Q: The target is octopus tubulin-specific chaperone A: MNSDIVKELEVKAGVLQQFIHEKSSYEVELKQDMQRLDKMKETNEDERDIAEQEDMMREAKNMIFETMRRLEVAYDDLKTFHDKVQQELSEIPSFLAAQEVLLSAQNILNH

The starting antibody Fv, with its heavy chain (HC) and light chain (LC) each numbered sequentially, is: VH: EVQLVESGPSLVKPSQTLSLTCSVTGDSVTSNNWNWIRKFPGNKLEFMGYIDDDGDTVYKPSLKSRISITRDTSKNQYFLQLNSVTAEDTATYYCARVPKLSSLLSGAKDYWGQGTSVTVSS VL: DIQMTQTTSSLSASLGDGITISCRASQDIGLYLNWYQQKPDGTVKLLIYYSFGLYSGVPSRFSGSGSGTDYSLTISNLEQEDIATYFCQQYNDKVRTFGGGTKLEIK

Computed backbone of the complex, before any changes:
Amino acid sequence: MNSDIVKELEVKAGVLQQFIHEKSSYEVELKQDMQRLDKMKETNEDERDIAEQEDMMREAKNMIFETMRRLEVAYDDLKTFHDKVQQELSEIPSFLAAQEVLLSAQNILNH
Amino acid sequence: EVQLVESGPSLVKPSQTLSLTCSVTGDSVTSNNWNWIRKFPGNKLEFMGYIDDDGDTVYKPSLKSRISITRDTSKNQYFLQLNSVTAEDTATYYCARVPKLSSLLSGAKDYWGQGTSVTVSS
Amino acid sequence: DIQMTQTTSSLSASLGDGITISCRASQDIGLYLNWYQQKPDGTVKLLIYYSFGLYSGVPSRFSGSGSGTDYSLTISNLEQEDIATYFCQQYNDKVRTFGGGTKLEIK
Repeated sequence: MNSDIVKELEVKAGVLQQFIHEKSSYEVELKQDMQRLDKMKETNEDERDIAEQEDMMREAKNMIFETMRRLEVAYDDLKTFHDKVQQELSEIPSFLAAQEVLLSAQNILNH
Repeated sequence: EVQLVESGPSLVKPSQTLSLTCSVTGDSVTSNNWNWIRKFPGNKLEFMGYIDDDGDTVYKPSLKSRISITRDTSKNQYFLQLNSVTAEDTATYYCARVPKLSSLLSGAKDYWGQGTSVTVSS
Repeated sequence: DIQMTQTTSSLSASLGDGITISCRASQDIGLYLNWYQQKPDGTVKLLIYYSFGLYSGVPSRFSGSGSGTDYSLTISNLEQEDIATYFCQQYNDKVRTFGGGTKLEIK
């Protein structure tokens, strides 16, 4: 068993998993920003505070787009490597774990 | 500039097959996903299916037994066949492009044809 | 199939006004929602993708918002060229579905 190949697989899977989690986190943040902004407008809060909240919301939207781009790149990278090592590692725990991360990412990307 | 143009008969008899052509310029039918959509009287839109860059198809399940989407790469065209039509298939039919290489745009029809009206009547 | 509902079938507004068009999904669609404009001549254009992404060439007075099951399209500073019918469309699954449309008229 080549430990360098197993380590590379685990690193690539970890990177992809991190982007999956970050996407979910930014989407939760965006939802909370929208709710807070609605409340601030209903209560006529200060215009500077409303503008700051709008900037935070805009930044969360930008981070979702950026995270999706990085997720796509990380998916392709892991998928290519995972296919390459399939014959050697097909029953190794790290290979099977990476396969699950690929399936999760595919569900996000396959729309 | 990408352009899509639908063509085919405007009148089809019940139980016959509706056949439509989408002619594509400014892009290749071997790139991206190529959709058929119809708009019923009363303005309701229905996704029918698409053919992808590899030539594989996805169909709306309720149509799957009667629909076929194919392409001719040499003419840069793709086609709709809808078998056993009834008056309920009367609609305006559109072809549309969906970019494949972005998951954010993977269901977004960024170029549409102008539509062709088809009446199913005896 | 995921049902998409636009409860307002028509709107009337004045030039320079802002309006908001609502779209509700029968289940969470994860921001996978597009907005289309169909002009009276039948021309269809993509406006917004992924709930809030502005498609290339679309004026910035168009914006999208929402998450989960509730989504909206906002048009600020209405212009005569905005006379159209607006459709939402989900792509959370491969069987795409559209809302019933909202027709905008300007007085």

A: Nothing here is measured in a lab: every structure and outcome is a computed prediction.

Q: What do LC Y49->F and LC R96->H do?

A: They are predicted to destabilize the complex greatly, leaving no reliable placement of the antibody. Framework Y49 lies against target F65, and R96 in CDR-L3 hydrogen-bonds to the backbone of target H111. The shorter histidine may not reach, though the lost tyrosine hydroxyl could also matter.

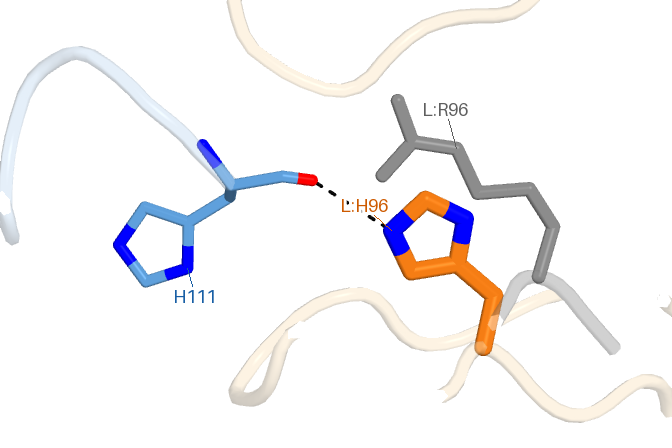
LC R96->H near target H111, with the old side chain gray, the new one orange and the target blue. These views use one predicted model apiece and draw its polar contacts as dashes; only those that persist from model to model count as bonds in the text.

Q: How about HC K100->P with LC N92->E?

A: The modelled interaction gets much stronger, and this becomes the running best. In CDR-H3, K100 has no steady partner, whereas proline rests against target N110. HC L101 and S102 gain backbone hydrogen bonds to target H111 and L109 respectively, and L101 meets target M68, though a few other contacts go. LC 92 keeps its backbone bond to H111. The heavy loop seems to settle differently, but neither edit can be credited alone.

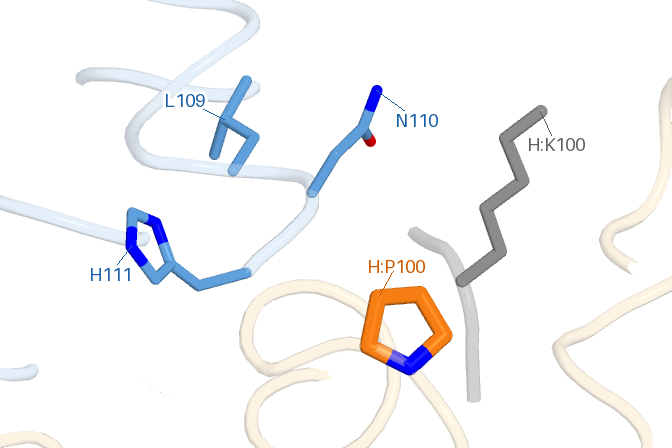
HC K100->P beside target L109, N110 and H111, with the old binder laid onto the new pose.

Q: And HC S102->I with LC E92->Q?

A: The modelled interaction becomes far weaker. Isoleucine touches target M68, R69, E72 and L109, but serine's hydrogen bonds to L109 vanish, as does the bond from HC S106 to E72. Q92 still bonds to target H111. Added nonpolar contact may be a poor trade for those bonds.

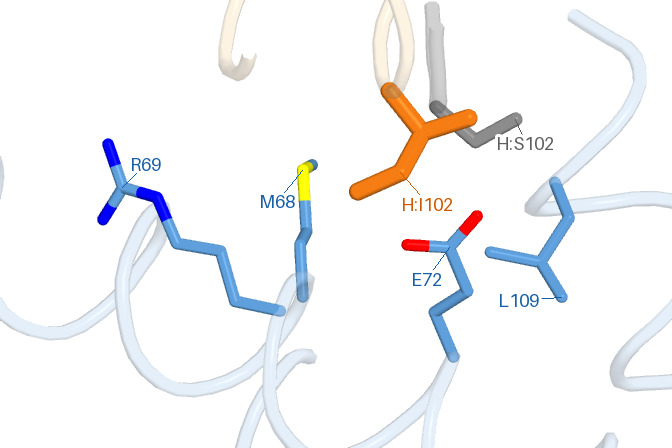
HC S102->I among target M68, R69, E72 and L109.

Q: What follows from LC Y32->F and LC Y91->F?

A: The pair is predicted to destabilize the complex. These rings, in CDR-L1 and CDR-L3, sit against target H111 with or without their hydroxyls, so the contacts don't explain the loss.

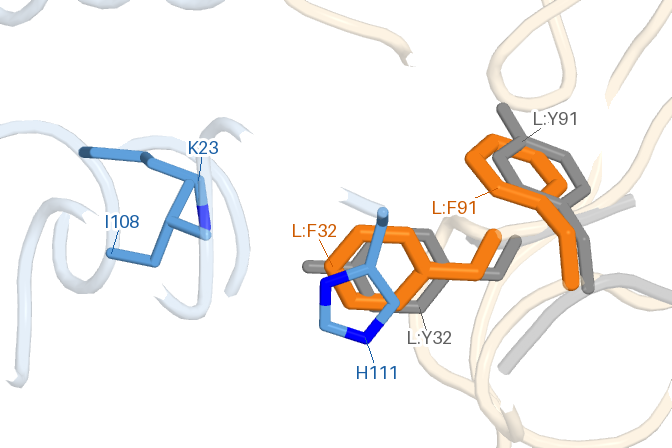
LC Y32->F and Y91->F with target K23, I108 and H111.

Q: What about HC S102->D with LC Y50->F?

A: The modelled interaction weakens sharply, and the binding mode becomes uncertain. Y50 in CDR-L2 hydrogen-bonds to target K23 and E27 while covering F65 and M68; phenylalanine cannot make those side-chain bonds. Aspartate also puts a charge where serine bonds to the backbone of target L109. Either could be responsible.

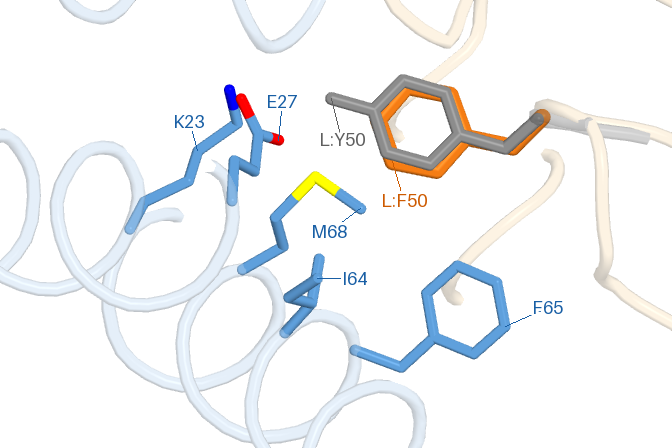
LC Y50->F on the earlier pose, near target K23, E27, F65 and M68.

Q: How do HC S106->Y and LC G53->S fare?

A: A large destabilization is predicted, with no dependable pose. S106 in CDR-H3 hydrogen-bonds to target E72, and G53 in CDR-L2 grazes target F65. Both replacements are larger and might crowd the interface.

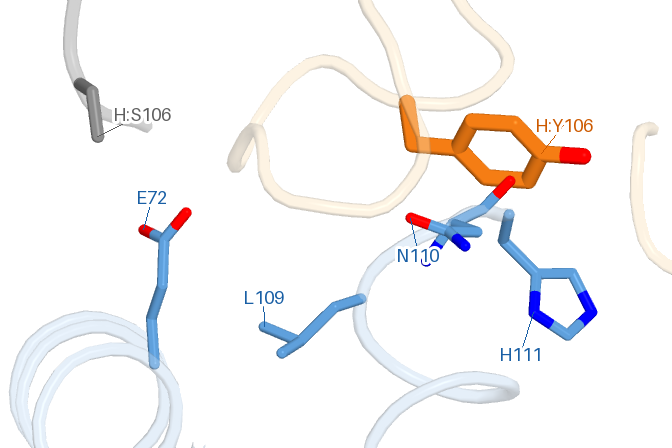
HC S106->Y on the earlier pose, near target E72, L109, N110 and H111.

Q: And LC F52->L with LC Y91->T?

A: The modelled interaction gets weaker. F52 in CDR-L2 spans target L30, K61, I64 and F65. Leucine retains K61 and F65 and adds a backbone bond to K61, while LC L31 picks up I64. Threonine only brushes target H111. Smaller side chains probably cover these surfaces less well than rings do.

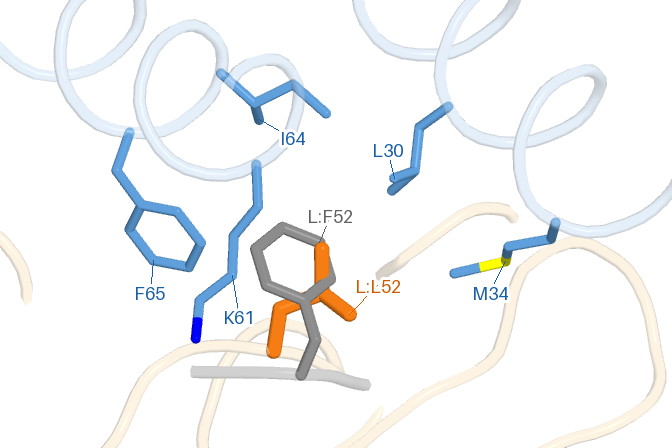
LC F52->L facing target L30, K61, I64 and F65.

Q: What happens with HC D53->Y and HC S106->N?

A: This variant is predicted to stabilize the complex and becomes the running best. Position 53 in CDR-H2 has no steady target contact before or after, and asparagine keeps serine's hydrogen bond to target E72. Its amide may suit that carboxylate better, but the contacts reveal no clear cause.

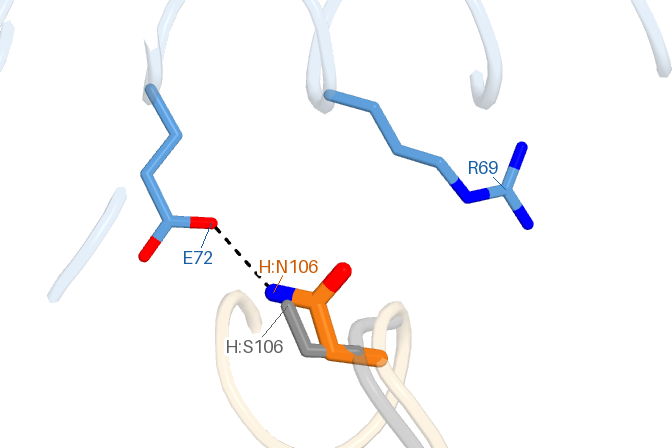
HC S106->N beside target R69 and E72.

Q: What about HC P100->N with HC S103->Q?

A: The modelled interaction is about unchanged, so the running best stays. Asparagine meets target N110 as proline does, and position 103 has no steady contact either way. HC S102 trades its side-chain bond to target L109 for one to E72, and HC L101 leaves target M68. Proline itself seems dispensable.

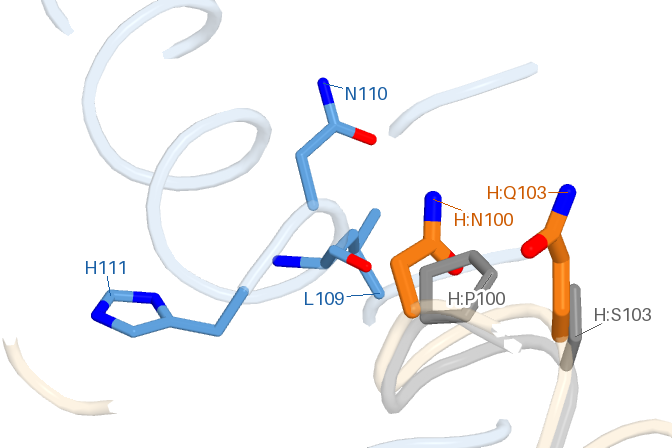
HC P100->N and S103->Q near target L109, N110 and H111.

Q: And HC N106->D with LC Y32->F?

A: Together they are predicted to destabilize the complex. Aspartate replaces the hydrogen bond to target E72 with a nearby like charge, while F32 stays against target H111. Repulsion is plausible, but Y32->F also appears in an earlier weaker variant.

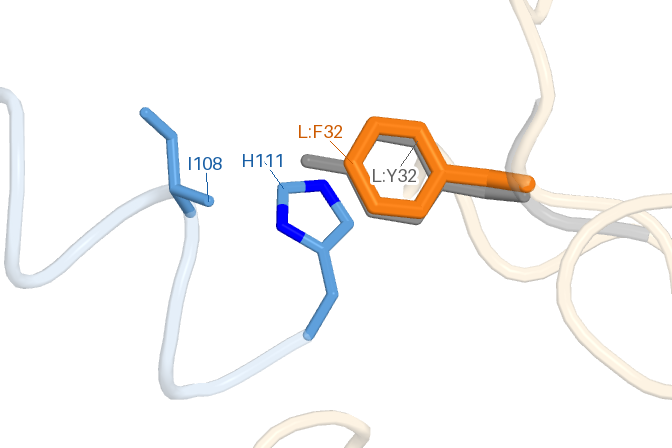
LC Y32->F beside target I108 and H111.

Q: What does HC P100->N do alongside LC G30->E?

A: The modelled interaction holds roughly level. Asparagine again keeps the contact with target N110, and position 30 in CDR-L1 has no steady partner as either residue.

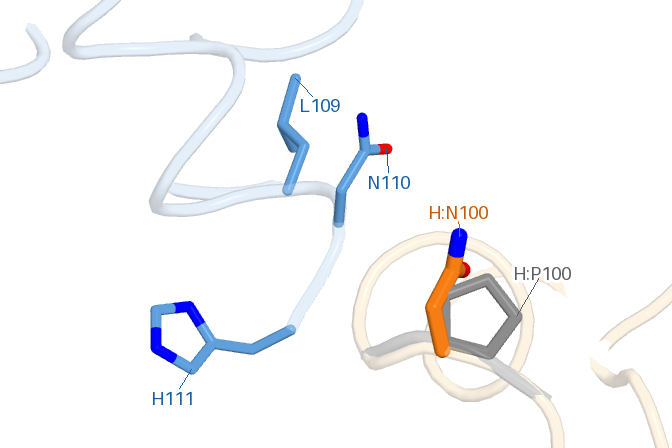
HC P100->N beside target L109, N110 and H111.

Q: How about HC N106->Y with LC Y91->S?

A: The modelled interaction gets far weaker, with no trustworthy arrangement. A bulky ring replaces the amide bonded to target E72, and serine removes a ring from target H111. Both variants with tyrosine at HC 106 lose their pose, hinting at limited room, though each carries another edit.

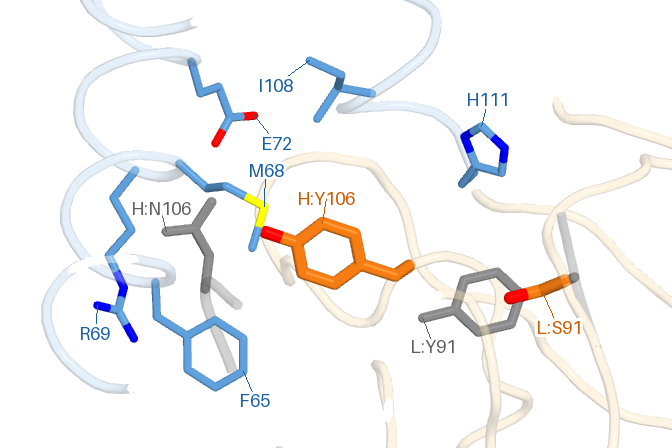
HC N106->Y and LC Y91->S on the earlier pose, near target R69, E72 and H111.

Q: And HC L101->M with HC N106->D?

A: Predicted stability hardly moves, and neither edit is kept. Methionine preserves the contact with target M68 and the backbone bond to H111, adding one to L109, while LC Y50 gains target I64. Aspartate again sits near the like charge of target E72. Either the gains offset it, or it costs little and LC Y32->F explains the earlier loss.

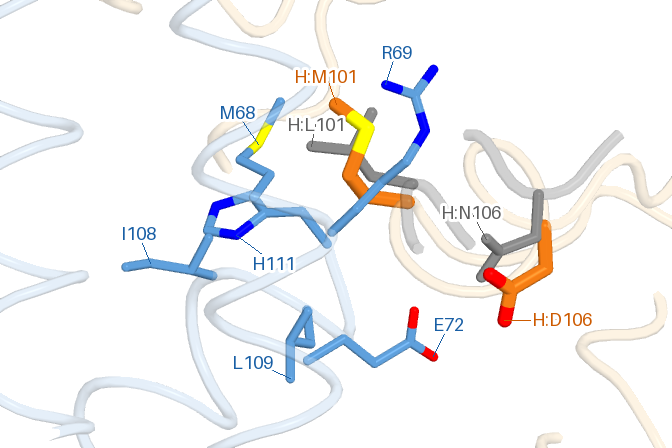
HC L101->M and N106->D near target M68, E72, L109 and H111.

Q: What comes of LC Y50->W with LC Y91->S?

A: They are predicted to destabilize the complex severely, and the pose is unresolved. Tryptophan is larger and lacks the hydroxyl that reaches target K23 and E27. Serine again takes a ring away from target H111, so the blame cannot be apportioned.

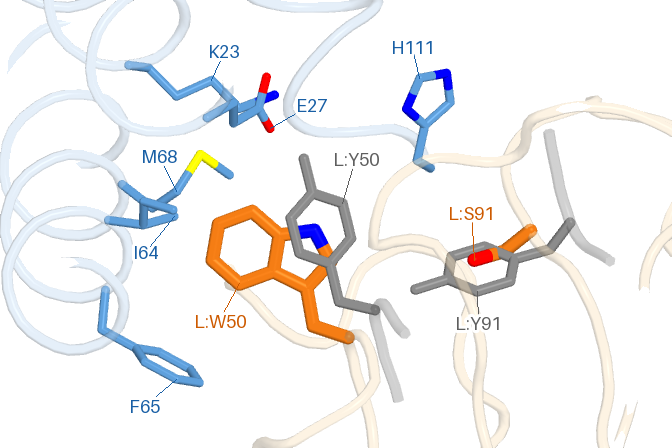
LC Y50->W and Y91->S with target K23, E27, F65, M68 and H111.

Q: What about HC P100->K with LC E92->N?

A: Restoring these starting residues makes the modelled interaction much weaker. Lysine loses target N110, HC L101 leaves target M68, and the backbone pairing of HC L101 and S102 with target H111 and L109 disappears. N92 keeps its bond to H111. New bonds from LC Y32 and R96 to H111 apparently don't compensate, which supports the value of the heavy loop's pairing.

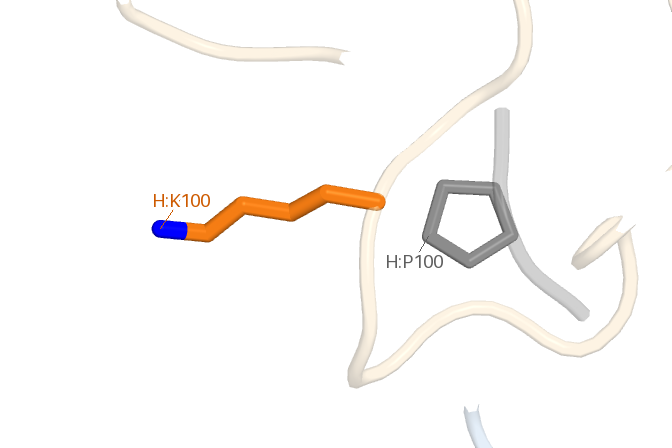
HC P100->K, with the old binder laid onto the new pose and no target residue close enough to draw.

Q: And LC F52->E with LC E92->Q?

A: The predicted destabilization is large, and no credible pose emerges. Glutamate puts a charge on the mostly nonpolar patch of target L30, I64 and F65, which probably suits it poorly despite nearby K61. Position 92 bonds to target H111 through its backbone, so its side chain's role is unclear.

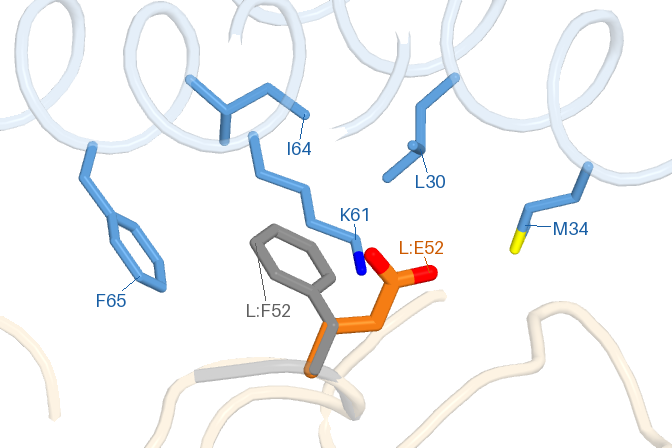
LC F52->E on the earlier pose, facing target L30, K61, I64 and F65.

Q: How do LC F52->Q and LC E92->L fare?

A: The modelled interaction weakens greatly, again without a settled pose. Glutamine is neutral but still polar, suggesting that the patch around target F65 prefers a hydrophobic partner. Yet every variant replacing E92 also does much worse, always with a second edit, so that loss may contribute.

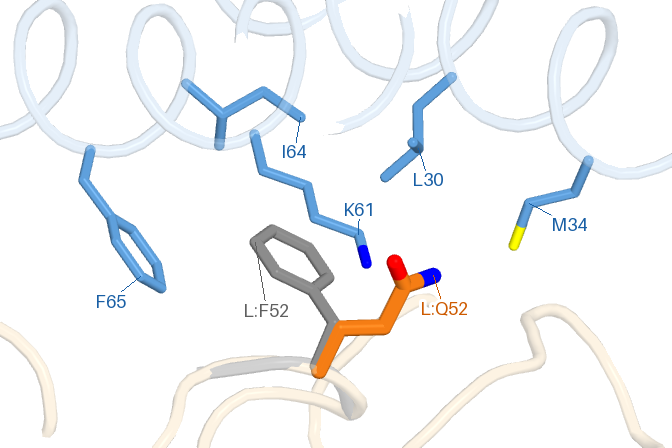
LC F52->Q on the earlier pose, facing target L30, K61, I64 and F65.

Q: Which design is best overall?

A: The one carrying HC D53->Y, HC K100->P, HC S106->N and LC N92->E. Its predicted interface is confident, and its modelled interaction is far stronger than the start's: VH: EVQLVESGPSLVKPSQTLSLTCSVTGDSVTSNNWNWIRKFPGNKLEFMGYIDYDGDTVYKPSLKSRISITRDTSKNQYFLQLNSVTAEDTATYYCARVPPLSSLLNGAKDYWGQGTSVTVSS VL: DIQMTQTTSSLSASLGDGITISCRASQDIGLYLNWYQQKPDGTVKLLIYYSFGLYSGVPSRFSGSGSGTDYSLTISNLEQEDIATYFCQQYEDKVRTFGGGTKLEIK

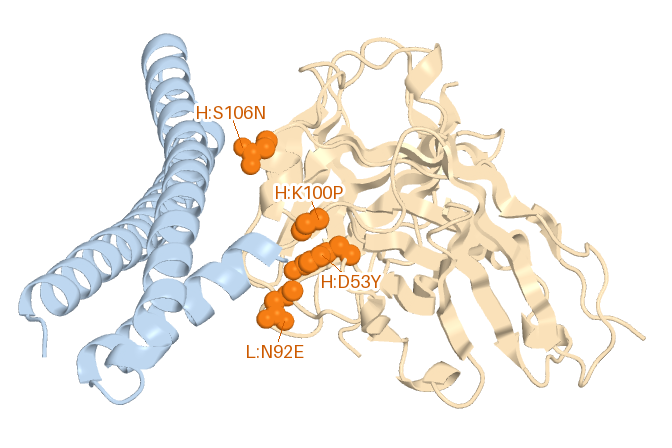
The final complex, with the target pale blue, the binder pale orange and side chains differing from the start as orange spheres.

Q: What does this target want from a binder?

A: The predictions favor aromatic cover for its helical face: phenylalanine at LC 52 over target L30, K61, I64 and F65, and tyrosine at LC 50, which also bonds to target K23 and E27. LC Y49 and HC L105 add contact with F65.

At the target's C-terminal end, they favor backbone pairing with L109 and H111, using proline or asparagine at HC 100, leucine or perhaps methionine at HC 101, and serine at HC 102. Tyrosines at LC 32 and 91 flank H111, glutamate is preferred at LC 92, and a compact neutral hydrogen-bond donor at HC 106 suits target E72.

They disfavor polar residues at LC 52, small ones at LC 91, tyrosine at HC 106, isoleucine or aspartate at HC 102, and restoring HC K100 with LC N92. Since every edit comes paired, these single-position preferences remain inferences.